# Designing an antibody Fv against a phosphopantetheine-binding protein

The target is a phosphopantetheine-binding protein from Bacillales, possibly a single domain of it. The site is a largely helical surface, with a hydrophobic patch bordered by polar and charged side chains.

Target sequence: MNINVMDVLLEIIKKYYKQSSDIEINKNTKIKTLKFDSISFIRIIVEIEERLNIQFDDDFLLIEKYEILGDLEKYVLQKLNDSRT

Starting Fv: VH: EVQLQQSGPELVKPGASVKISCKASGYQSKYSHLHWVKQSHGKSLEWVGYTLMVPGLIGYNQKFKSKATLTLDNSSRTAYMELRSLTSEDSAVYYCVRIDITPPGKSGDYWGQGTTLTVSS VL: DIKMTQSPSSMYASLGERVTITCKASQGINNYVSWFQQKPGKSPKTLIYRASYLVDGVPSRFSGSGSGQDYSLTISSLEYEDMGIYYCLQSGTLPLTFGAGTKLELK

Residues marked HC or LC belong to the antibody's heavy or light chain, numbered sequentially rather than by an antibody scheme; unmarked residues are the target's. The patch comprises I39, I42, V46, L61 and L62. Around it lie basic K18 and R43, acidic E49, E50 and D58, and the hydroxyls of Y16 and S38.

All structures and effects on binding here are computed, not measured. Each round mutates the working design, meaning the best one so far.

Round 1. HC K30I/Y31F alters two neighbors in CDR-H1. HC K30 forms a salt bridge with D58 and a hydrogen bond to the F56 backbone, while HC Y31 lies against I42, V46, E49 and L61 and hydrogen-bonds to E49. Computed binding goes down. The isoleucine finds no lasting partner, and the phenylalanine keeps only L61. Neither side chain can donate a hydrogen bond, which probably loosens the loop's hold on this acidic edge.

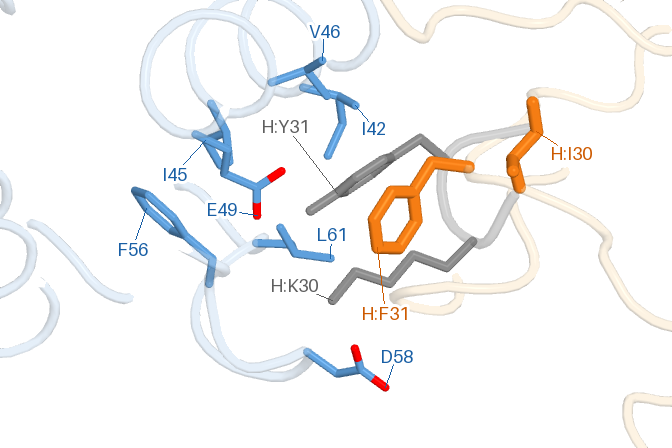
HC K30I/Y31F near E49, F56, D58 and L61, with old side chains gray, new ones orange and target residues blue. In every panel, a dashed line is a polar contact in that particular model; a bond that most other predictions lack is treated as absent in the text.

Round 2. HC Y31H/LC N30Y replaces the same tyrosine, along with an asparagine that hydrogen-bonds to the K15 backbone. The result is a large predicted loss. HC H31 still bonds to E49 but no longer reaches I42, and LC Y30 only grazes K15 and Y17. Keeping the E49 bond is apparently not enough, though either mutation could be responsible.

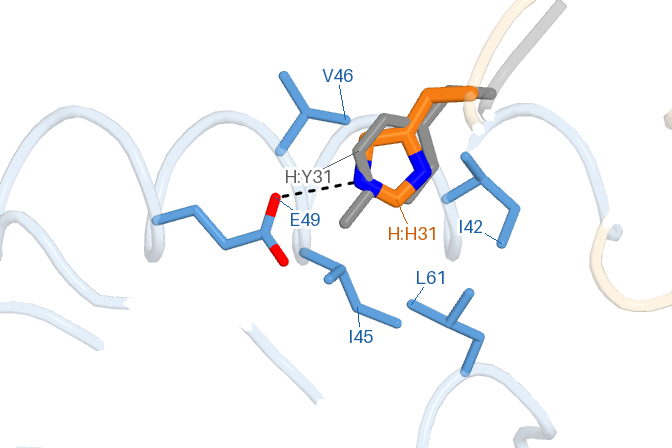
HC Y31H beside I42, V46, E49 and L61.

Round 3. HC Y31A/LC G92R exchanges that tyrosine for alanine and puts arginine where glycine skims S40 and R43. The modelled interface deteriorates sharply. The complex cannot be placed reliably, so there are no new contacts to interpret. Stripping a ring from the patch and adding positive charge near R43 are both plausible causes.

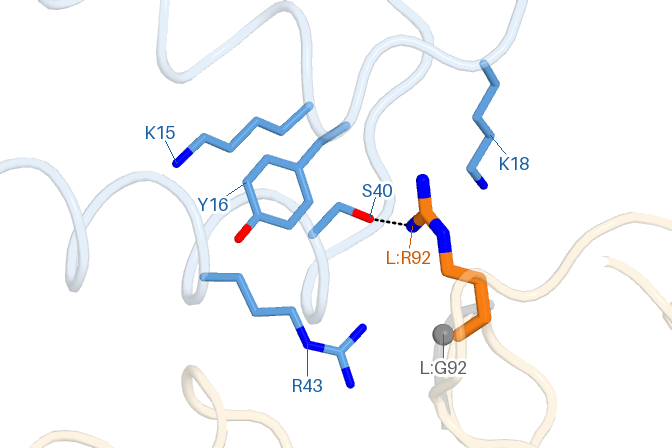
LC G92R with Y16, K18, S40 and R43.

Round 4. In HC V54I/I99H/S107E, the original valine rests against D58, and the other two positions have no steady contact. Computed binding goes up, and this becomes the working design. HC I54 stays on D58, HC H99 brushes I39 and R43, and HC E107 forms a salt bridge with R43. That charge pair is an appealing explanation, but its share cannot be separated from the others.

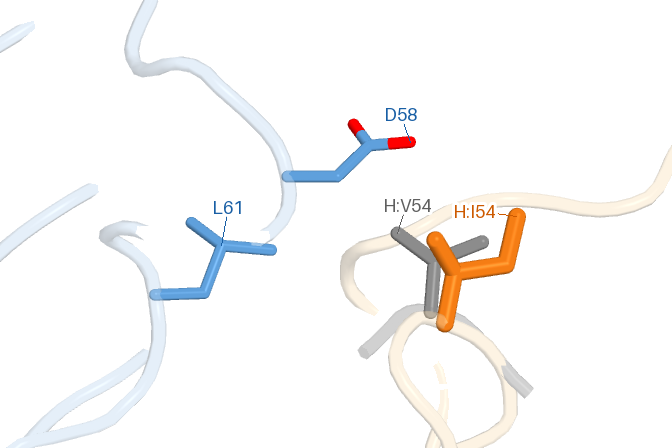
HC V54I next to D58 and L61.

Round 5. HC Y31N/H33I/LC T93Y changes the tyrosine on the patch, a histidine that bonds to S38 and touches I39 and I42, and a threonine that bonds to K18. A large predicted loss follows. HC N31 retains only V46 and HC I33 only I39, while LC Y93 leans on K18 without the hydrogen bond. Bonds to F56 and Y16 also vanish. The smaller heavy-chain residues probably leave the patch poorly covered.

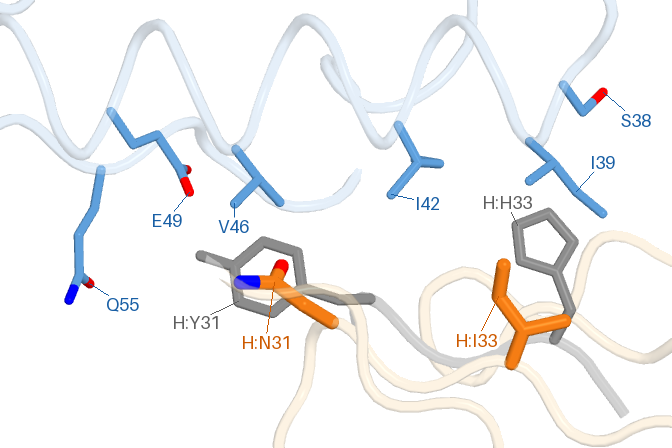
HC Y31N/H33I facing S38, I39, I42, V46 and E49.

Round 6. LC G92E adds an acidic side chain to a glycine whose backbone, in this model, hydrogen-bonds to K18. Computed binding is essentially unchanged, so the glycine stays. The glutamate keeps that bond and lies along K18 without forming a salt bridge. Meanwhile LC Y32 loses its bond to Y16, perhaps cancelling any benefit.

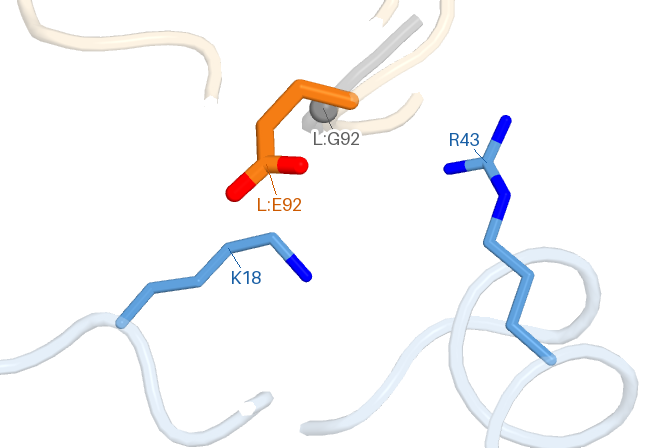
LC G92E near K18 and R43.

Round 7. HC H33F/P104S replaces the histidine on S38, I39 and I42 and a proline touching E50. The modelled interface improves, and both mutations are carried forward. HC F33 covers I39 and I42, HC Y50 takes over hydrogen bonding to S38, and HC S104 has no steady contact. A nonpolar ring likely suits the two isoleucines better, although the serine may also help by relaxing CDR-H3.

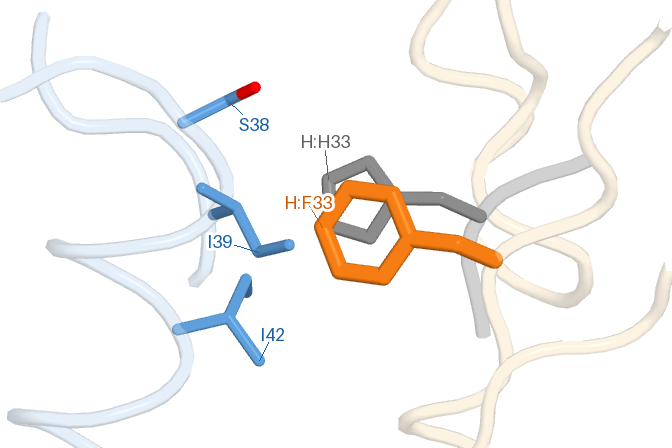
HC H33F beside S38, I39 and I42.

Round 8. HC L57Y/P103G alters a leucine touching L62 and a proline touching V46 and E50. There is no clear predicted change, and neither is kept. The tyrosine spreads across S38, L61 and L62, whereas the glycine nearly loses V46 and E50. Packing added in one place may offset packing removed in another.

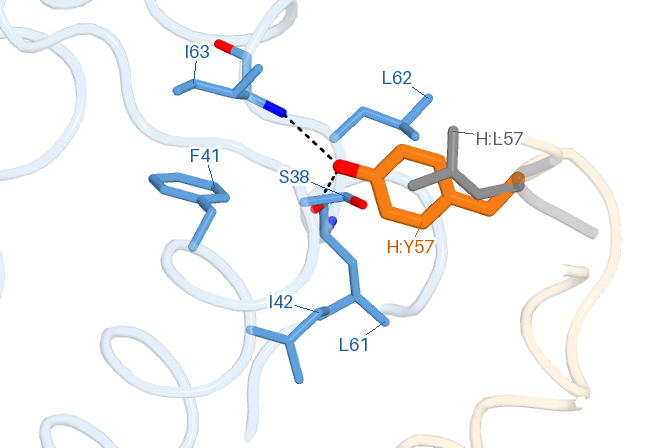
HC L57Y with S38, L61 and L62.

Round 9. HC T102G/LC G92D changes two residues in only glancing contact, the threonine with V46 and the glycine with S40 and R43. The pair brings a predicted gain and joins the working design. LC D92 lies against K18, making both a backbone hydrogen bond and a salt bridge. HC G102 still hardly meets V46, but its loop gives up some packing on I39 and V46 while HC S104 gains a backbone bond to E50. Aspartate may place its charge better than the longer glutamate of round 6, though the heavy-chain change could matter too.

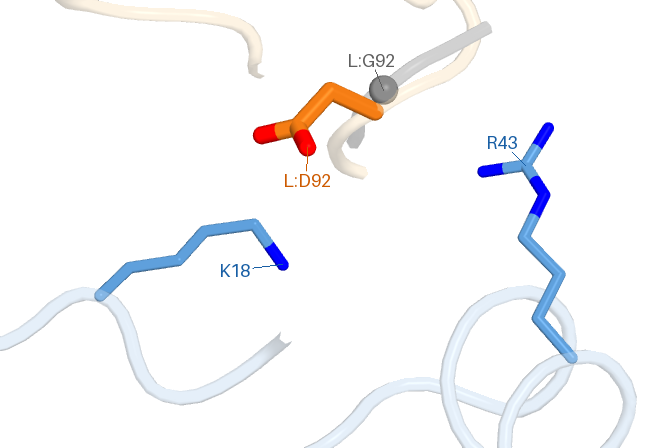
LC G92D near K18 and R43.

Round 10. HC F33N/LC Y32R/L96R replaces the ring on S38, I39 and I42, a tyrosine that bonds to Y16 and rests on R43, and a leucine grazing I39. Computed binding goes down steeply. HC N33 holds only I39, and LC R96 finds no partner. LC R32 keeps the Y16 bond but brings its positive charge close to R43. Repulsion and lost hydrophobic cover probably both contribute.

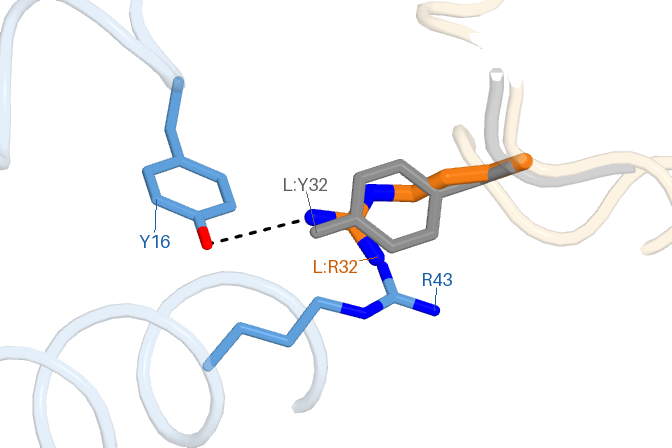
LC Y32R beside Y16 and R43.

Round 11. HC P55I changes a CDR-H2 proline that sits on L61 and L62. The modelled interface improves, and the isoleucine is retained. It touches both leucines and D58 as well, while neighboring HC I54 now reaches L61. As a lone mutation it can take the credit, most likely because it fills this end of the patch more completely.

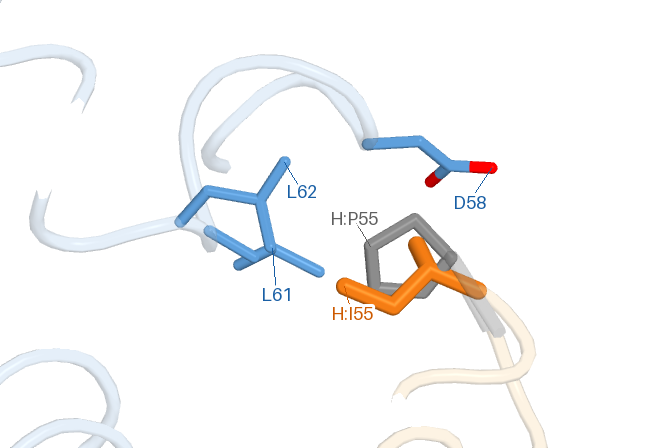
HC P55I with D58, L61 and L62.

Round 12. HC P103I/LC Y32V swaps the proline on E50 and the tyrosine on Y16 and R43 for branched aliphatic residues. This gives a predicted loss. HC I103 still touches E50, but LC V32 loses Y16 and scarcely reaches R43, which now lies near the similarly charged LC R50. The contacts suggest the missing tyrosine is the greater cost, without proving it.

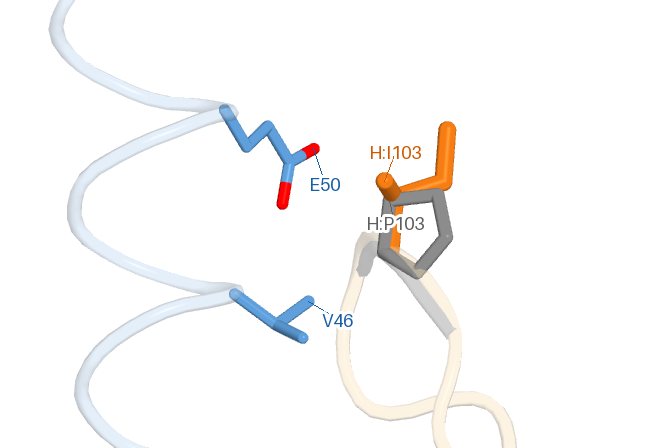
HC P103I near V46 and E50.

Round 13. LC N30S shortens the asparagine that bonds to the K15 backbone. Computed binding holds level, and the working design stays as it is. The serine makes no steady contact, suggesting that this peripheral hydrogen bond is worth little, perhaps because water readily replaces it.

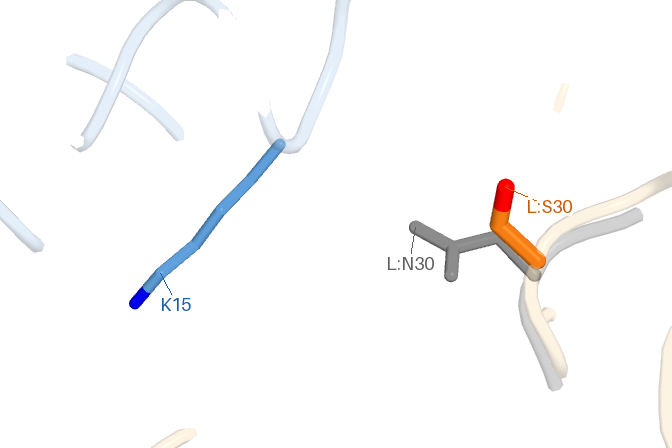
LC N30S beside K15.

Round 14. HC K30R/LC N30D/T93I changes a lysine now paired with E49 and the F56 backbone, the asparagine on K15, and a threonine skimming K18 and D37. The modelled interface is about as good as before, and none is adopted. HC R30 keeps the F56 bond, touches Q55 and pairs with D58 instead. LC D30 forms a salt bridge with K18, and LC I93 brushes D37. These look like even trades of polar contacts.

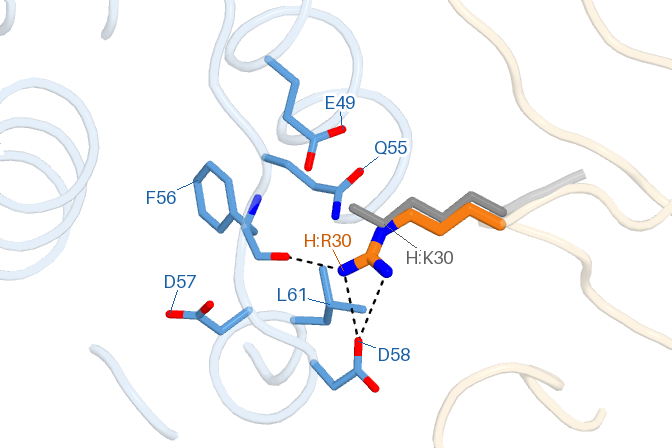
HC K30R among E49, Q55, F56 and D58.

Round 15. HC F33I/P103H/E107K replaces the ring on S38, I39 and I42, the proline on E50 and the glutamate paired with R43. The predicted loss is large. HC I33 again reaches only I39, HC H103 stays on E50, and HC K107 has no stable partner. Reversing a charge beside R43 and uncovering part of the patch are the likely causes.

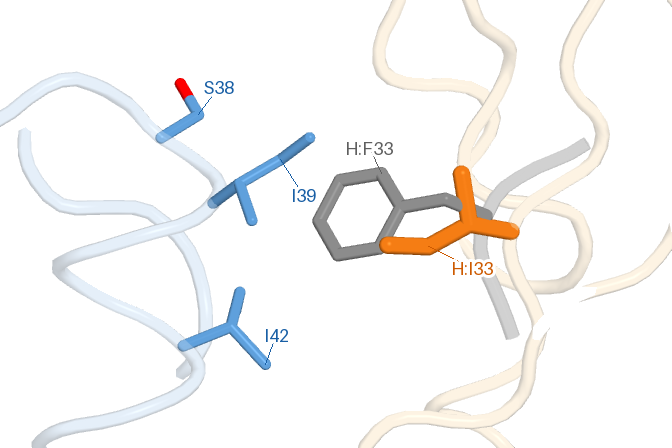
HC F33I facing S38, I39 and I42.

Round 16. HC I54F/E107I mutates the isoleucine on D58 and L61 together with the same glutamate. The modelled interface deteriorates badly. Neither new side chain settles on the target, and HC L52 and HC I55 lose I42 and L62, respectively. The R43 salt bridge is probably missed, and phenylalanine may be too bulky where valine and isoleucine fit.

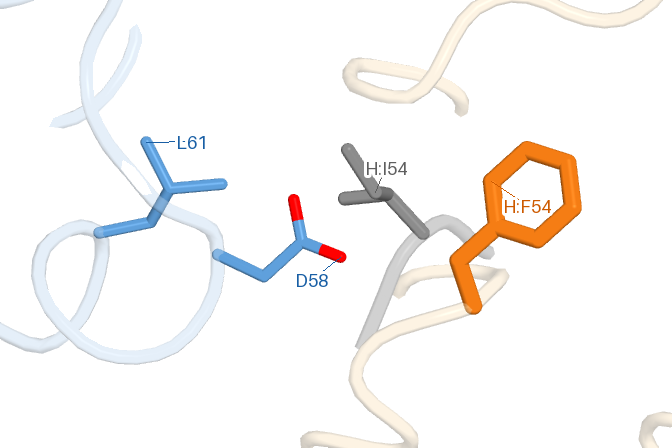
HC I54F next to D58 and L61.

Round 17. LC N30H puts histidine in place of the asparagine bonded to the K15 backbone. Computed binding hardly moves, so the asparagine remains. The histidine rests against K18 instead, consistent with a tolerant position at the rim.

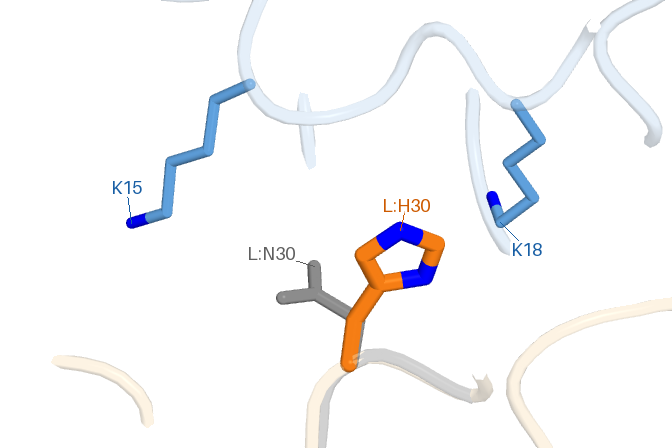
LC N30H with K15 and K18.

The best design overall is the one from round 11, carrying HC H33F/V54I/P55I/I99H/T102G/P104S/S107E and LC G92D. It shows a large predicted gain over the start, and its interface is modelled with confidence.

Final Fv: VH: EVQLQQSGPELVKPGASVKISCKASGYQSKYSFLHWVKQSHGKSLEWVGYTLMIIGLIGYNQKFKSKATLTLDNSSRTAYMELRSLTSEDSAVYYCVRHDIGPSGKEGDYWGQGTTLTVSS VL: DIKMTQSPSSMYASLGERVTITCKASQGINNYVSWFQQKPGKSPKTLIYRASYLVDGVPSRFSGSGSGQDYSLTISSLEYEDMGIYYCLQSDTLPLTFGAGTKLELK

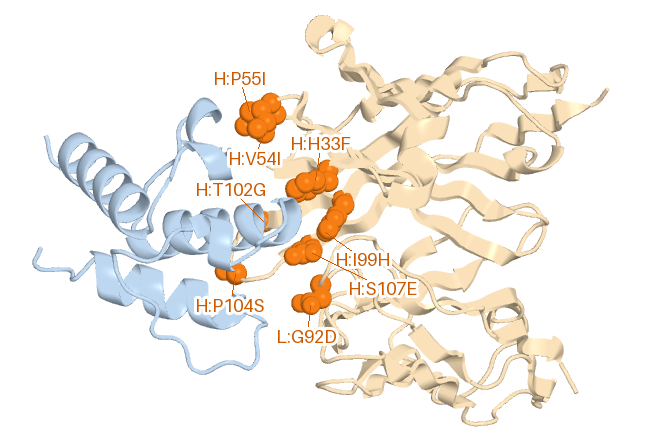
The final complex, with the target pale blue, the binder pale orange and side chains that differ from the start as orange spheres.

The predictions favor a binder that covers the hydrophobic patch with rings and branched side chains. Tyrosine at HC 31 spans I42, V46 and L61 while bonding to E49, and phenylalanine at HC 33 covers I39 and I42. Isoleucines at HC 54 and HC 55 fill the end around L61 and L62, the latter being the only gain traced to a single mutation.

Around the patch, the models favor partners for the target's basic residues: glutamate at HC 107 and tyrosine at LC 32 for R43, and aspartate at LC 92 for K18. Lysine or arginine at HC 30 suits the acidic edge, while LC 30 accepts varied polar residues. The predictions disfavor smaller residues at HC 31, HC 33 or LC 32, a bulky ring at HC 54, losing the acid at HC 107, and adding positive charge near R43, although each of these cautions comes from mutations made in combination.